# Fitting a nanobody to the helical face of a DUF305 protein

A lysine stands in the middle of a helical surface on a DUF305 domain-containing protein from Pseudomonadota, offering a binder both a positive charge and a long hydrocarbon stem. The binder here is a nanobody of 123 residues.

Target sequence: MQNSHSAEHHSHAASITSSFDDSPSTEAYRAVNERMHADMMIDATGDADVDFMRGMIPHHQGAIDMAKVALLYGKDPVVRALAETVIRAQDGEIAMMREWLDAQGQR

Starting nanobody: DVQLVESGGGLVQPGGSLRLSCAASGRTFSTYEMGWFRQAPGKEREFIGAISPSGDLAYYALSEYGRFTISRDNSKNTLYLQMNSLRPEDTAVYYCAATRSQRVNLEGEYDYWGQGTLVTVSS

Co-folded model of the target and the binder:
Amino acid sequence: MQNSHSAEHHSHAASITSSFDDSPSTEAYRAVNERMHADMMIDATGDADVDFMRGMIPHHQGAIDMAKVALLYGKDPVVRALAETVIRAQDGEIAMMREWLDAQGQR
Amino acid sequence: DVQLVESGGGLVQPGGSLRLSCAASGRTFSTYEMGWFRQAPGKEREFIGAISPSGDLAYYALSEYGRFTISRDNSKNTLYLQMNSLRPEDTAVYYCAATRSQRVNLEGEYDYWGQGTLVTVSS
């Protein structure tokens, strides 16, 4: 912690910017969000059905990954129960979306 | 159908570091989510952390936050656990585990397990 900031020297007391200030859950949620965003950068085909199915797979995977973080660090039984439901339901939906895309030759 | 073999365990002084490896058989290594677990004498098996199939997402148990790093090299079919700032409480048999399921990444959910490697932290 630096208590002194002198403008006349233009020197800066070291600003403590550190990932060590973040909790493990905060870091995990950030990583999940970054991966989901990257995976959703899919060029549109112009076919609304194909584009929905291709985009929703990474979106669902992100939700599953967030639910895993919640189950690893979270303690509230209501939140944990919802996270378990999210994983089961959306894993099944991803499987269906992949199967549909395979049938269209659009993987 | 993956076989897993841990290595790199041994005796280390408190404050020391150790890198464990988990060698996997087969070309399908990159399709598995991988986890590290440990079991100290007389205790339940404890989840350390897990890593996604691609290696770009890792999850860690709160008790290990900041001291342990999980990584993988899919070209070598190898999973790693880097352990730093070791304490006597880290003495345990360490196991790697694999699954293709997206089940909860807590203890007891993995399909395939290694035989374990012993880590002893003692002065």

All structures and outcomes here come from comparing computed models, and none is measured. Each trial makes a swap in the best design so far, called the parent. Numbering runs sequentially along each chain, without an antibody scheme.

## CDR2 and the central patch

According to the prediction, Y59F makes the binder better at holding the target. The binder's Tyr59 hydrogen-bonds to target Asp65 and rests against Val69. Phe59 gives up that bond but touches target Val32, Asp65, Val69 and Leu72, suggesting that this largely nonpolar patch suits a plain ring. Elsewhere, binder Gln102 gains a hydrogen bond to the central lysine, target Lys68, and binder Asn105 meets target Leu71. The swap is kept.

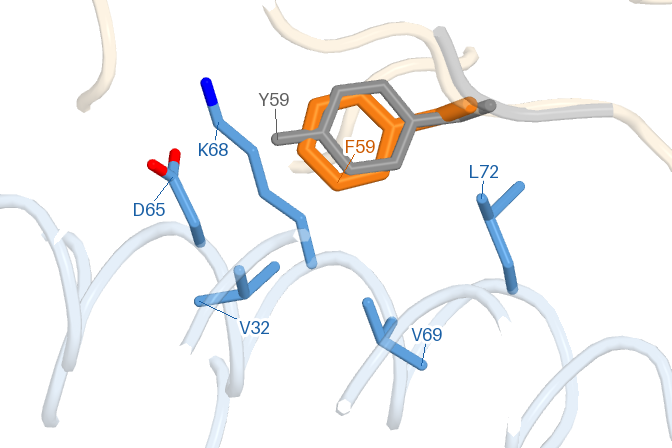
Y59F beside target Val32, Asp65, Lys68, Val69 and Leu72, with the old side chain gray, the new one orange and target residues blue. Throughout, dashed lines are the polar contacts of just the one model drawn; the text follows the consensus of the predictions, so the two can differ.

## The loops around the target's lysine

The predicted outcome of Q102R is a large loss of binding. In the parent, Gln102 of CDR3 hydrogen-bonds to target Gln61, Lys68 and Asp91 and lies against Ile64. With arginine, the complex cannot be modelled reliably. An amide both donates and accepts hydrogen bonds, whereas arginine's longer side chain only donates, and its charge may sit badly near Lys68. Gln102 stays.

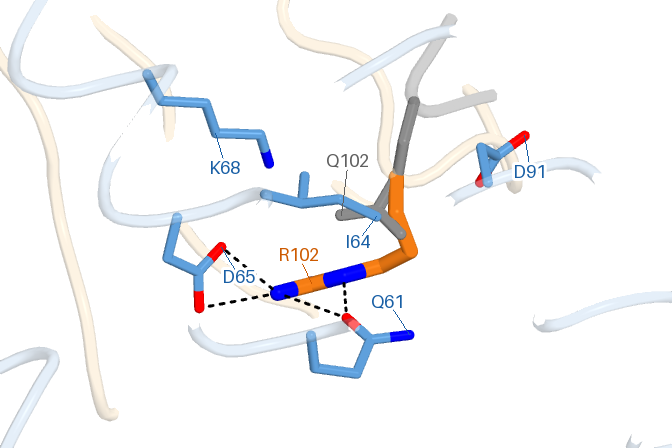
Q102R among target Gln61, Ile64, Lys68 and Asp91.

With F59N, modelled binding comes out far weaker than for the parent. The variant has no dependable placement on the target. Small, polar asparagine probably cannot replace the ring's coverage of target Val32, Val69 and Leu72, and the swap is dropped.

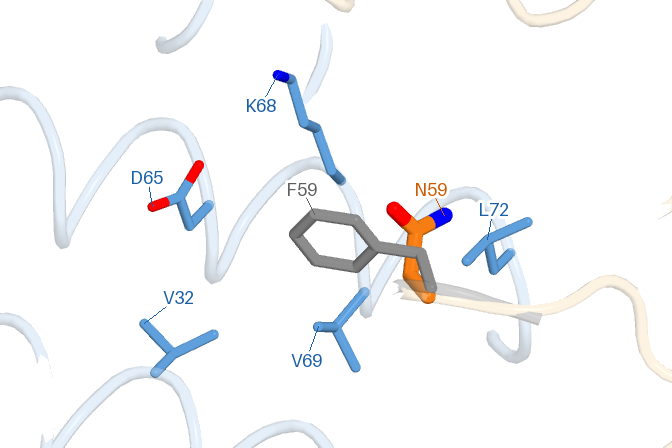
F59N overlaid on the parent's pose, with target Val32, Val69 and Leu72.

For E33G, the computed consequence is a large loss in complex formation. Glu33 in the binder's CDR1 forms a salt bridge with target Lys68, and the glycine variant yields no trustworthy structure. Glycine removes the charge and also loosens the backbone, so either effect could be responsible. The parent stands.

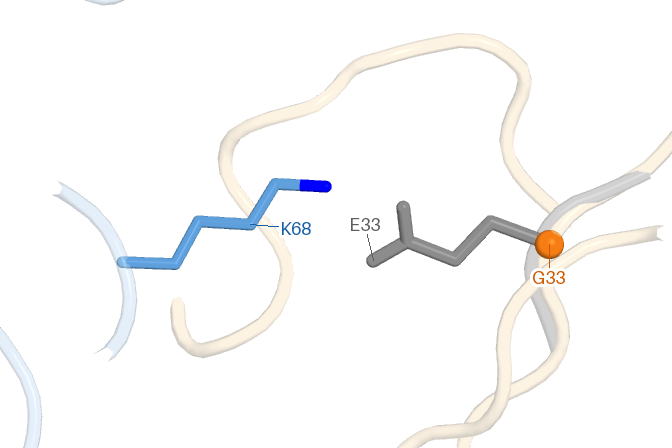
E33G overlaid on the parent's pose, with target Lys68.

R103N registers as probably neutral for predicted affinity. The binder's Arg103 only grazes target Ile87, Arg88 and Asp91, and asparagine makes no lasting contact. Binder Asn105 also leaves target Leu71. These contacts seem to contribute little in this parent, which is retained.

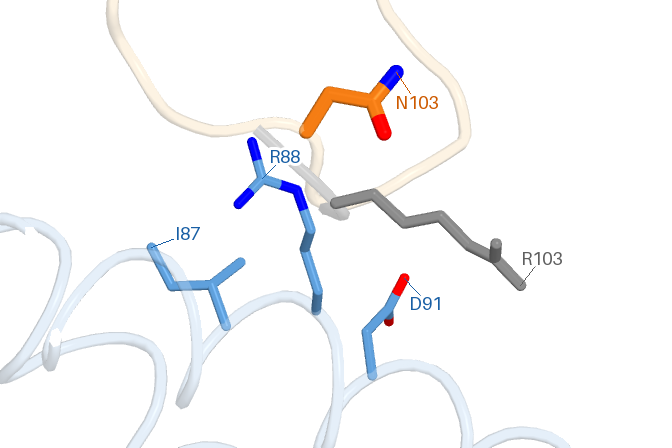
R103N near target Ile87, Arg88 and Asp91.

The prediction has Q102F making the binder far worse at holding the target. No reliable complex emerges. The phenyl ring cannot reproduce glutamine's hydrogen bonds to target Gln61, Lys68 and Asp91, and may cover those polar groups without satisfying them. The swap is discarded.

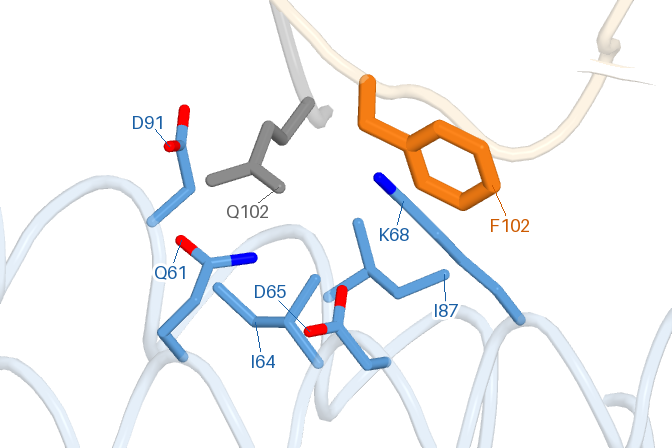
Q102F among target Gln61, Ile64, Lys68, Ile87 and Asp91.

## CDR2 and the target's Arg35

The computed outcome of S52D is a gain in binding. The binder's Ser52 has no consistent partner on the target, whereas Asp52 forms a salt bridge with target Arg35. That arginine also gains a hydrogen bond from binder Ser54 and loses its salt bridge to binder Asp56. The charge pair thus moves along the loop, apparently to a better position. This variant becomes the parent.

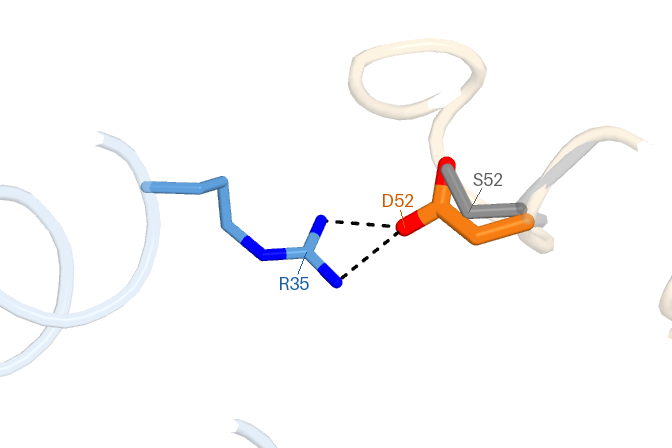
S52D beside target Arg35.

With D56T, predicted binding comes out about equal to the parent's. The binder's Asp56 now only brushes target Arg35, while threonine hydrogen-bonds to it. The new bond may add little because binder Asp52 already engages the arginine. Asp56 stays.

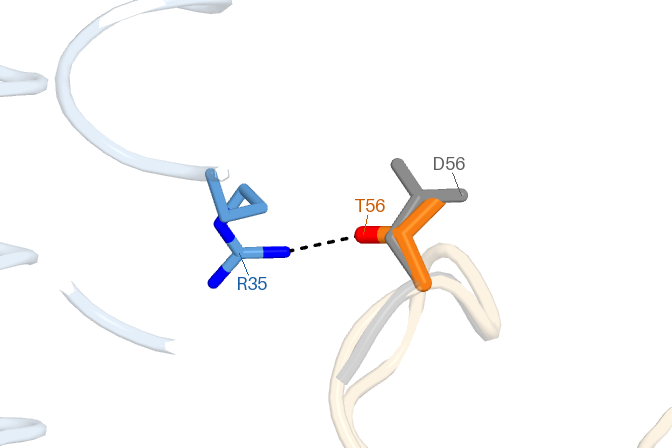
D56T beside target Arg35.

## CDR3 along the helices

For Q102Y, the modelled consequence is a steep loss in complex formation. The parent's hydrogen bonds to target Gln61, Lys68 and Asp91 give way to an uncertain placement of the whole binder. Tyrosine can donate and accept such bonds, but its hydroxyl sits beyond a bulky ring, probably out of position. The swap is dropped.

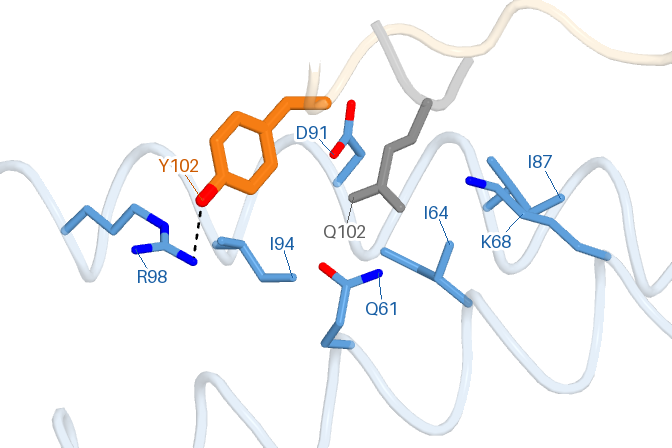
Q102Y among target Gln61, Lys68, Asp91, Ile94 and Arg98.

Q102V is flagged for a large loss of predicted affinity. Again the model settles on no credible complex. Valine is short, branched and nonpolar, so excess bulk cannot explain every result at this position. Glutamine's reach and amide together seem to be what suits target Gln61, Lys68 and Asp91, and it remains.

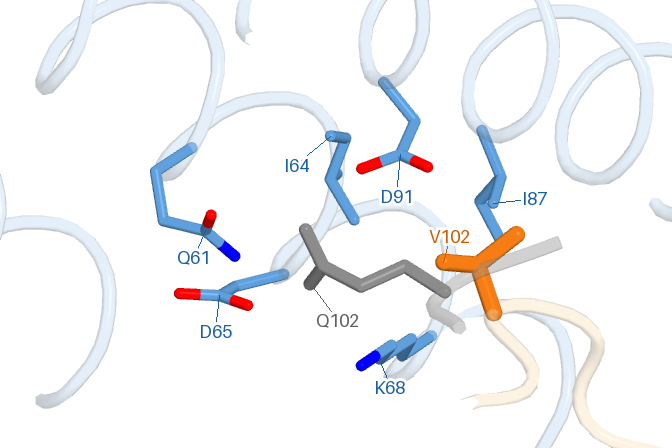
Q102V among target Gln61, Ile64, Lys68 and Asp91.

According to the prediction, N105D makes the binder far better at holding the target. Its Asn105 rests on target Leu71, while Asp105 merely skims Leu72. Elsewhere, binder Phe59 trades target Val32 for Lys68 and Leu72, and binder Arg103 settles against target Ile87. Target Lys68 loses its contact with binder Leu106 and its salt bridge with binder Glu33, so that bridge appears dispensable here.

The contacts of Asp105 do not explain so large a gain, though the added negative charge or the shifted packing may contribute. The swap is carried forward.

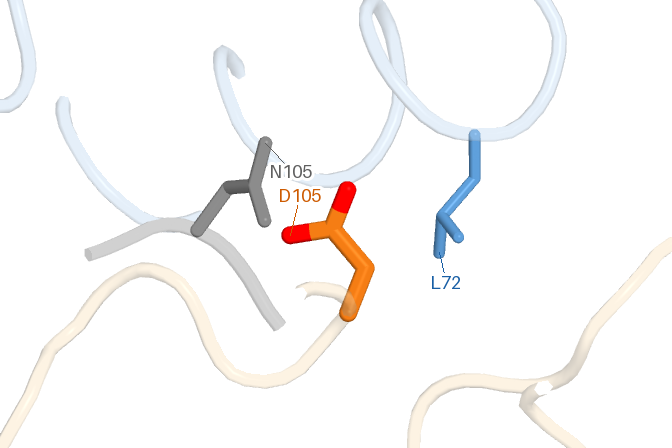
N105D near target Leu72, with the previous binder overlaid on the new pose.

## The CDR2 face

The expected outcome of D56T in this new parent is no real change in binding. Threonine again replaces a glancing contact with a hydrogen bond to target Arg35. An exposed hydrogen bond competes with water, which may be why it earns so little. The parent is unchanged.

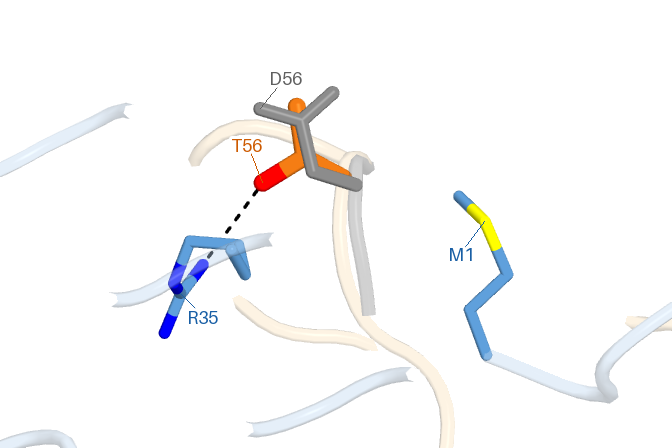
D56T with target Met1 and Arg35.

With F59W, computed binding comes out weaker than for the parent. Tryptophan keeps phenylalanine's contacts with target Asp65, Lys68 and Leu72 but loses Val69, while binder Glu33 regains its salt bridge to target Lys68. The larger ring probably fits the patch less closely, and Phe59 stays.

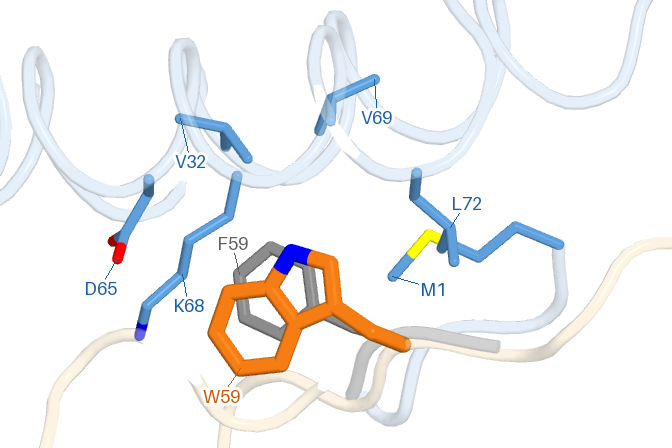
F59W beside target Val32, Asp65, Lys68, Val69 and Leu72.

D56S makes no appreciable difference to predicted complex formation. Like threonine, serine hydrogen-bonds to target Arg35, which the parent's aspartate hardly reaches. This binder position seems to tolerate various small polar residues, and the swap is not adopted.

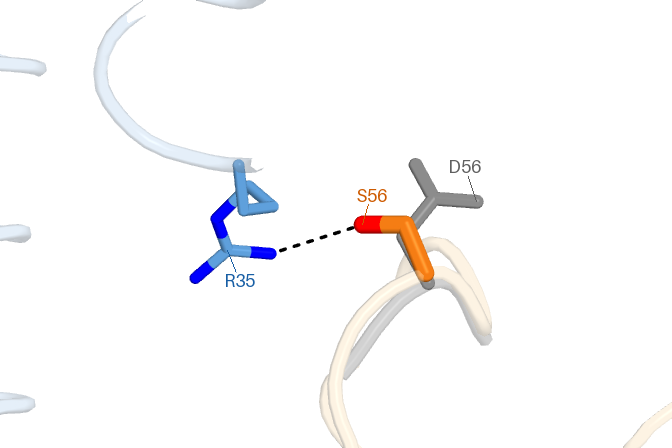
D56S beside target Arg35.

F59P signals a large drop in computed affinity. The parent's ring lies across target Asp65, Lys68, Val69 and Leu72, but the proline variant cannot be placed with certainty. Proline lacks the broad aromatic face and may also distort the binder's backbone. The parent stands.

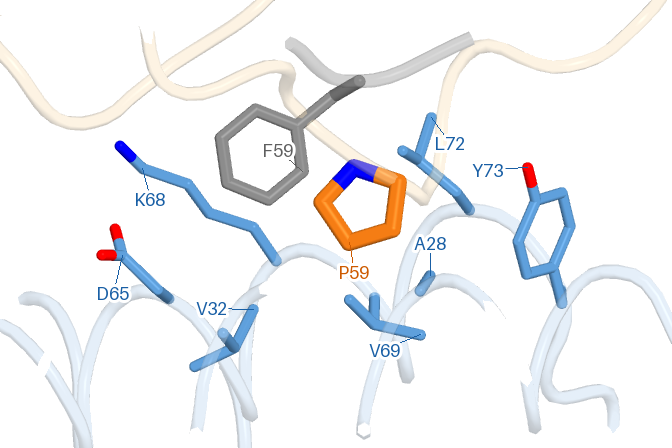
F59P overlaid on the parent's pose, with target Val32, Asp65, Lys68, Val69 and Leu72.

In the prediction, D52K leaves the binder far worse at holding the target. The swap removes the acid that pairs with target Arg35, and no convincing complex results. Repulsion between the new lysine and that arginine is a likely cause, consistent with the earlier gain from aspartate. Asp52 is retained.

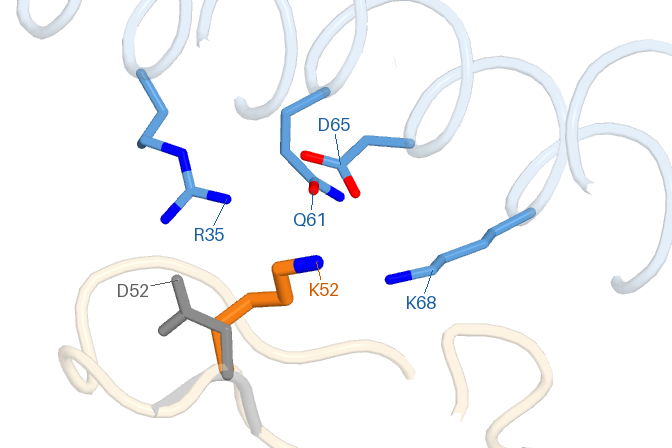
D52K overlaid on the parent's pose, with target Arg35, Gln61, Asp65 and Lys68.

## CDR3 and the target's Glu84

The predicted outcome of R103L is a loss of binding. In this parent, Arg103 lies against target Leu71 and Ile87 and forms a salt bridge with Glu84. Leucine only grazes target Lys68 and Ile87, and the returning bridge from binder Glu33 to target Lys68 evidently does not compensate.

Replacing this arginine with asparagine is neutral in an earlier parent, probably because there it is scarcely engaged. A position's tolerance can therefore depend on the design around it. Arg103 stays.

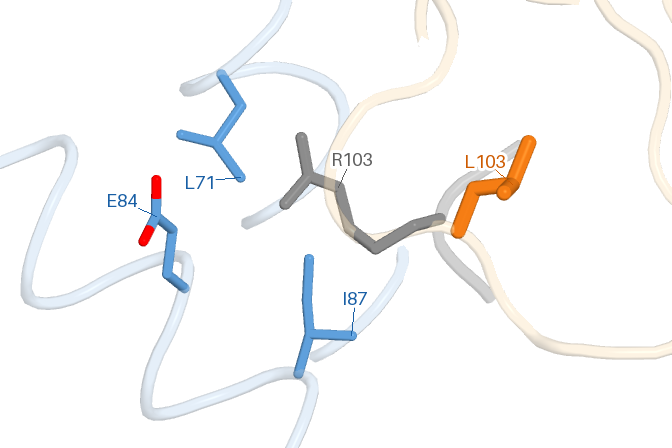
R103L near target Leu71, Glu84 and Ile87.

## The whole interface

The best design of the series carries S52D+Y59F+N105D. It is predicted to bind far better than the start, and its interface is modelled with confidence.

Final nanobody: DVQLVESGGGLVQPGGSLRLSCAASGRTFSTYEMGWFRQAPGKEREFIGAIDPSGDLAFYALSEYGRFTISRDNSKNTLYLQMNSLRPEDTAVYYCAATRSQRVDLEGEYDYWGQGTLVTVSS

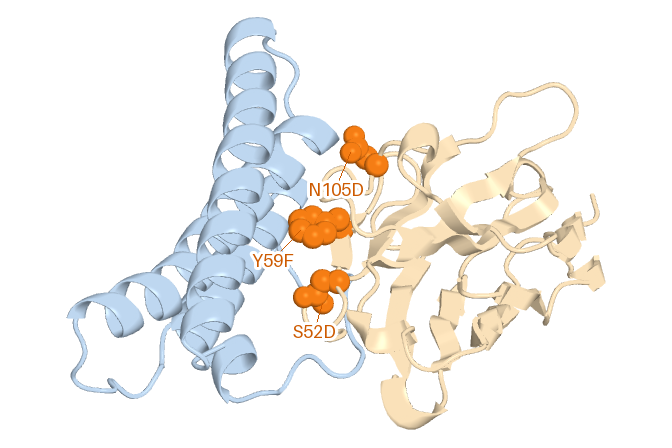
The final complex, with the target pale blue, the binder pale orange and the side chains of S52D+Y59F+N105D as orange spheres.

The predictions favor glutamine at binder position 102, where its amide links target Gln61, Lys68 and Asp91, and phenylalanine at 59, across target Asp65, Lys68, Val69 and Leu72. They favor aspartate at 52, facing target Arg35, and aspartate at 105, for less clear reasons. In that setting, arginine at 103 is preferred over leucine opposite target Glu84. Position 56 accepts aspartate, serine or threonine about equally.

Other binder contacts go untested. Leu57 lies against target Ala31, Val32, Arg35 and Asp65, while framework residues Phe47, Tyr60, Leu62 and Tyr65 together cover target Pro24, Glu27, Leu72 and Tyr73.

The predictions argue against lysine at binder position 52; asparagine, proline or a larger ring at 59; and arginine, valine or an aromatic ring at 102. Glycine at 33 is also disfavored in the one parent tested, although the best design does without that position's salt bridge.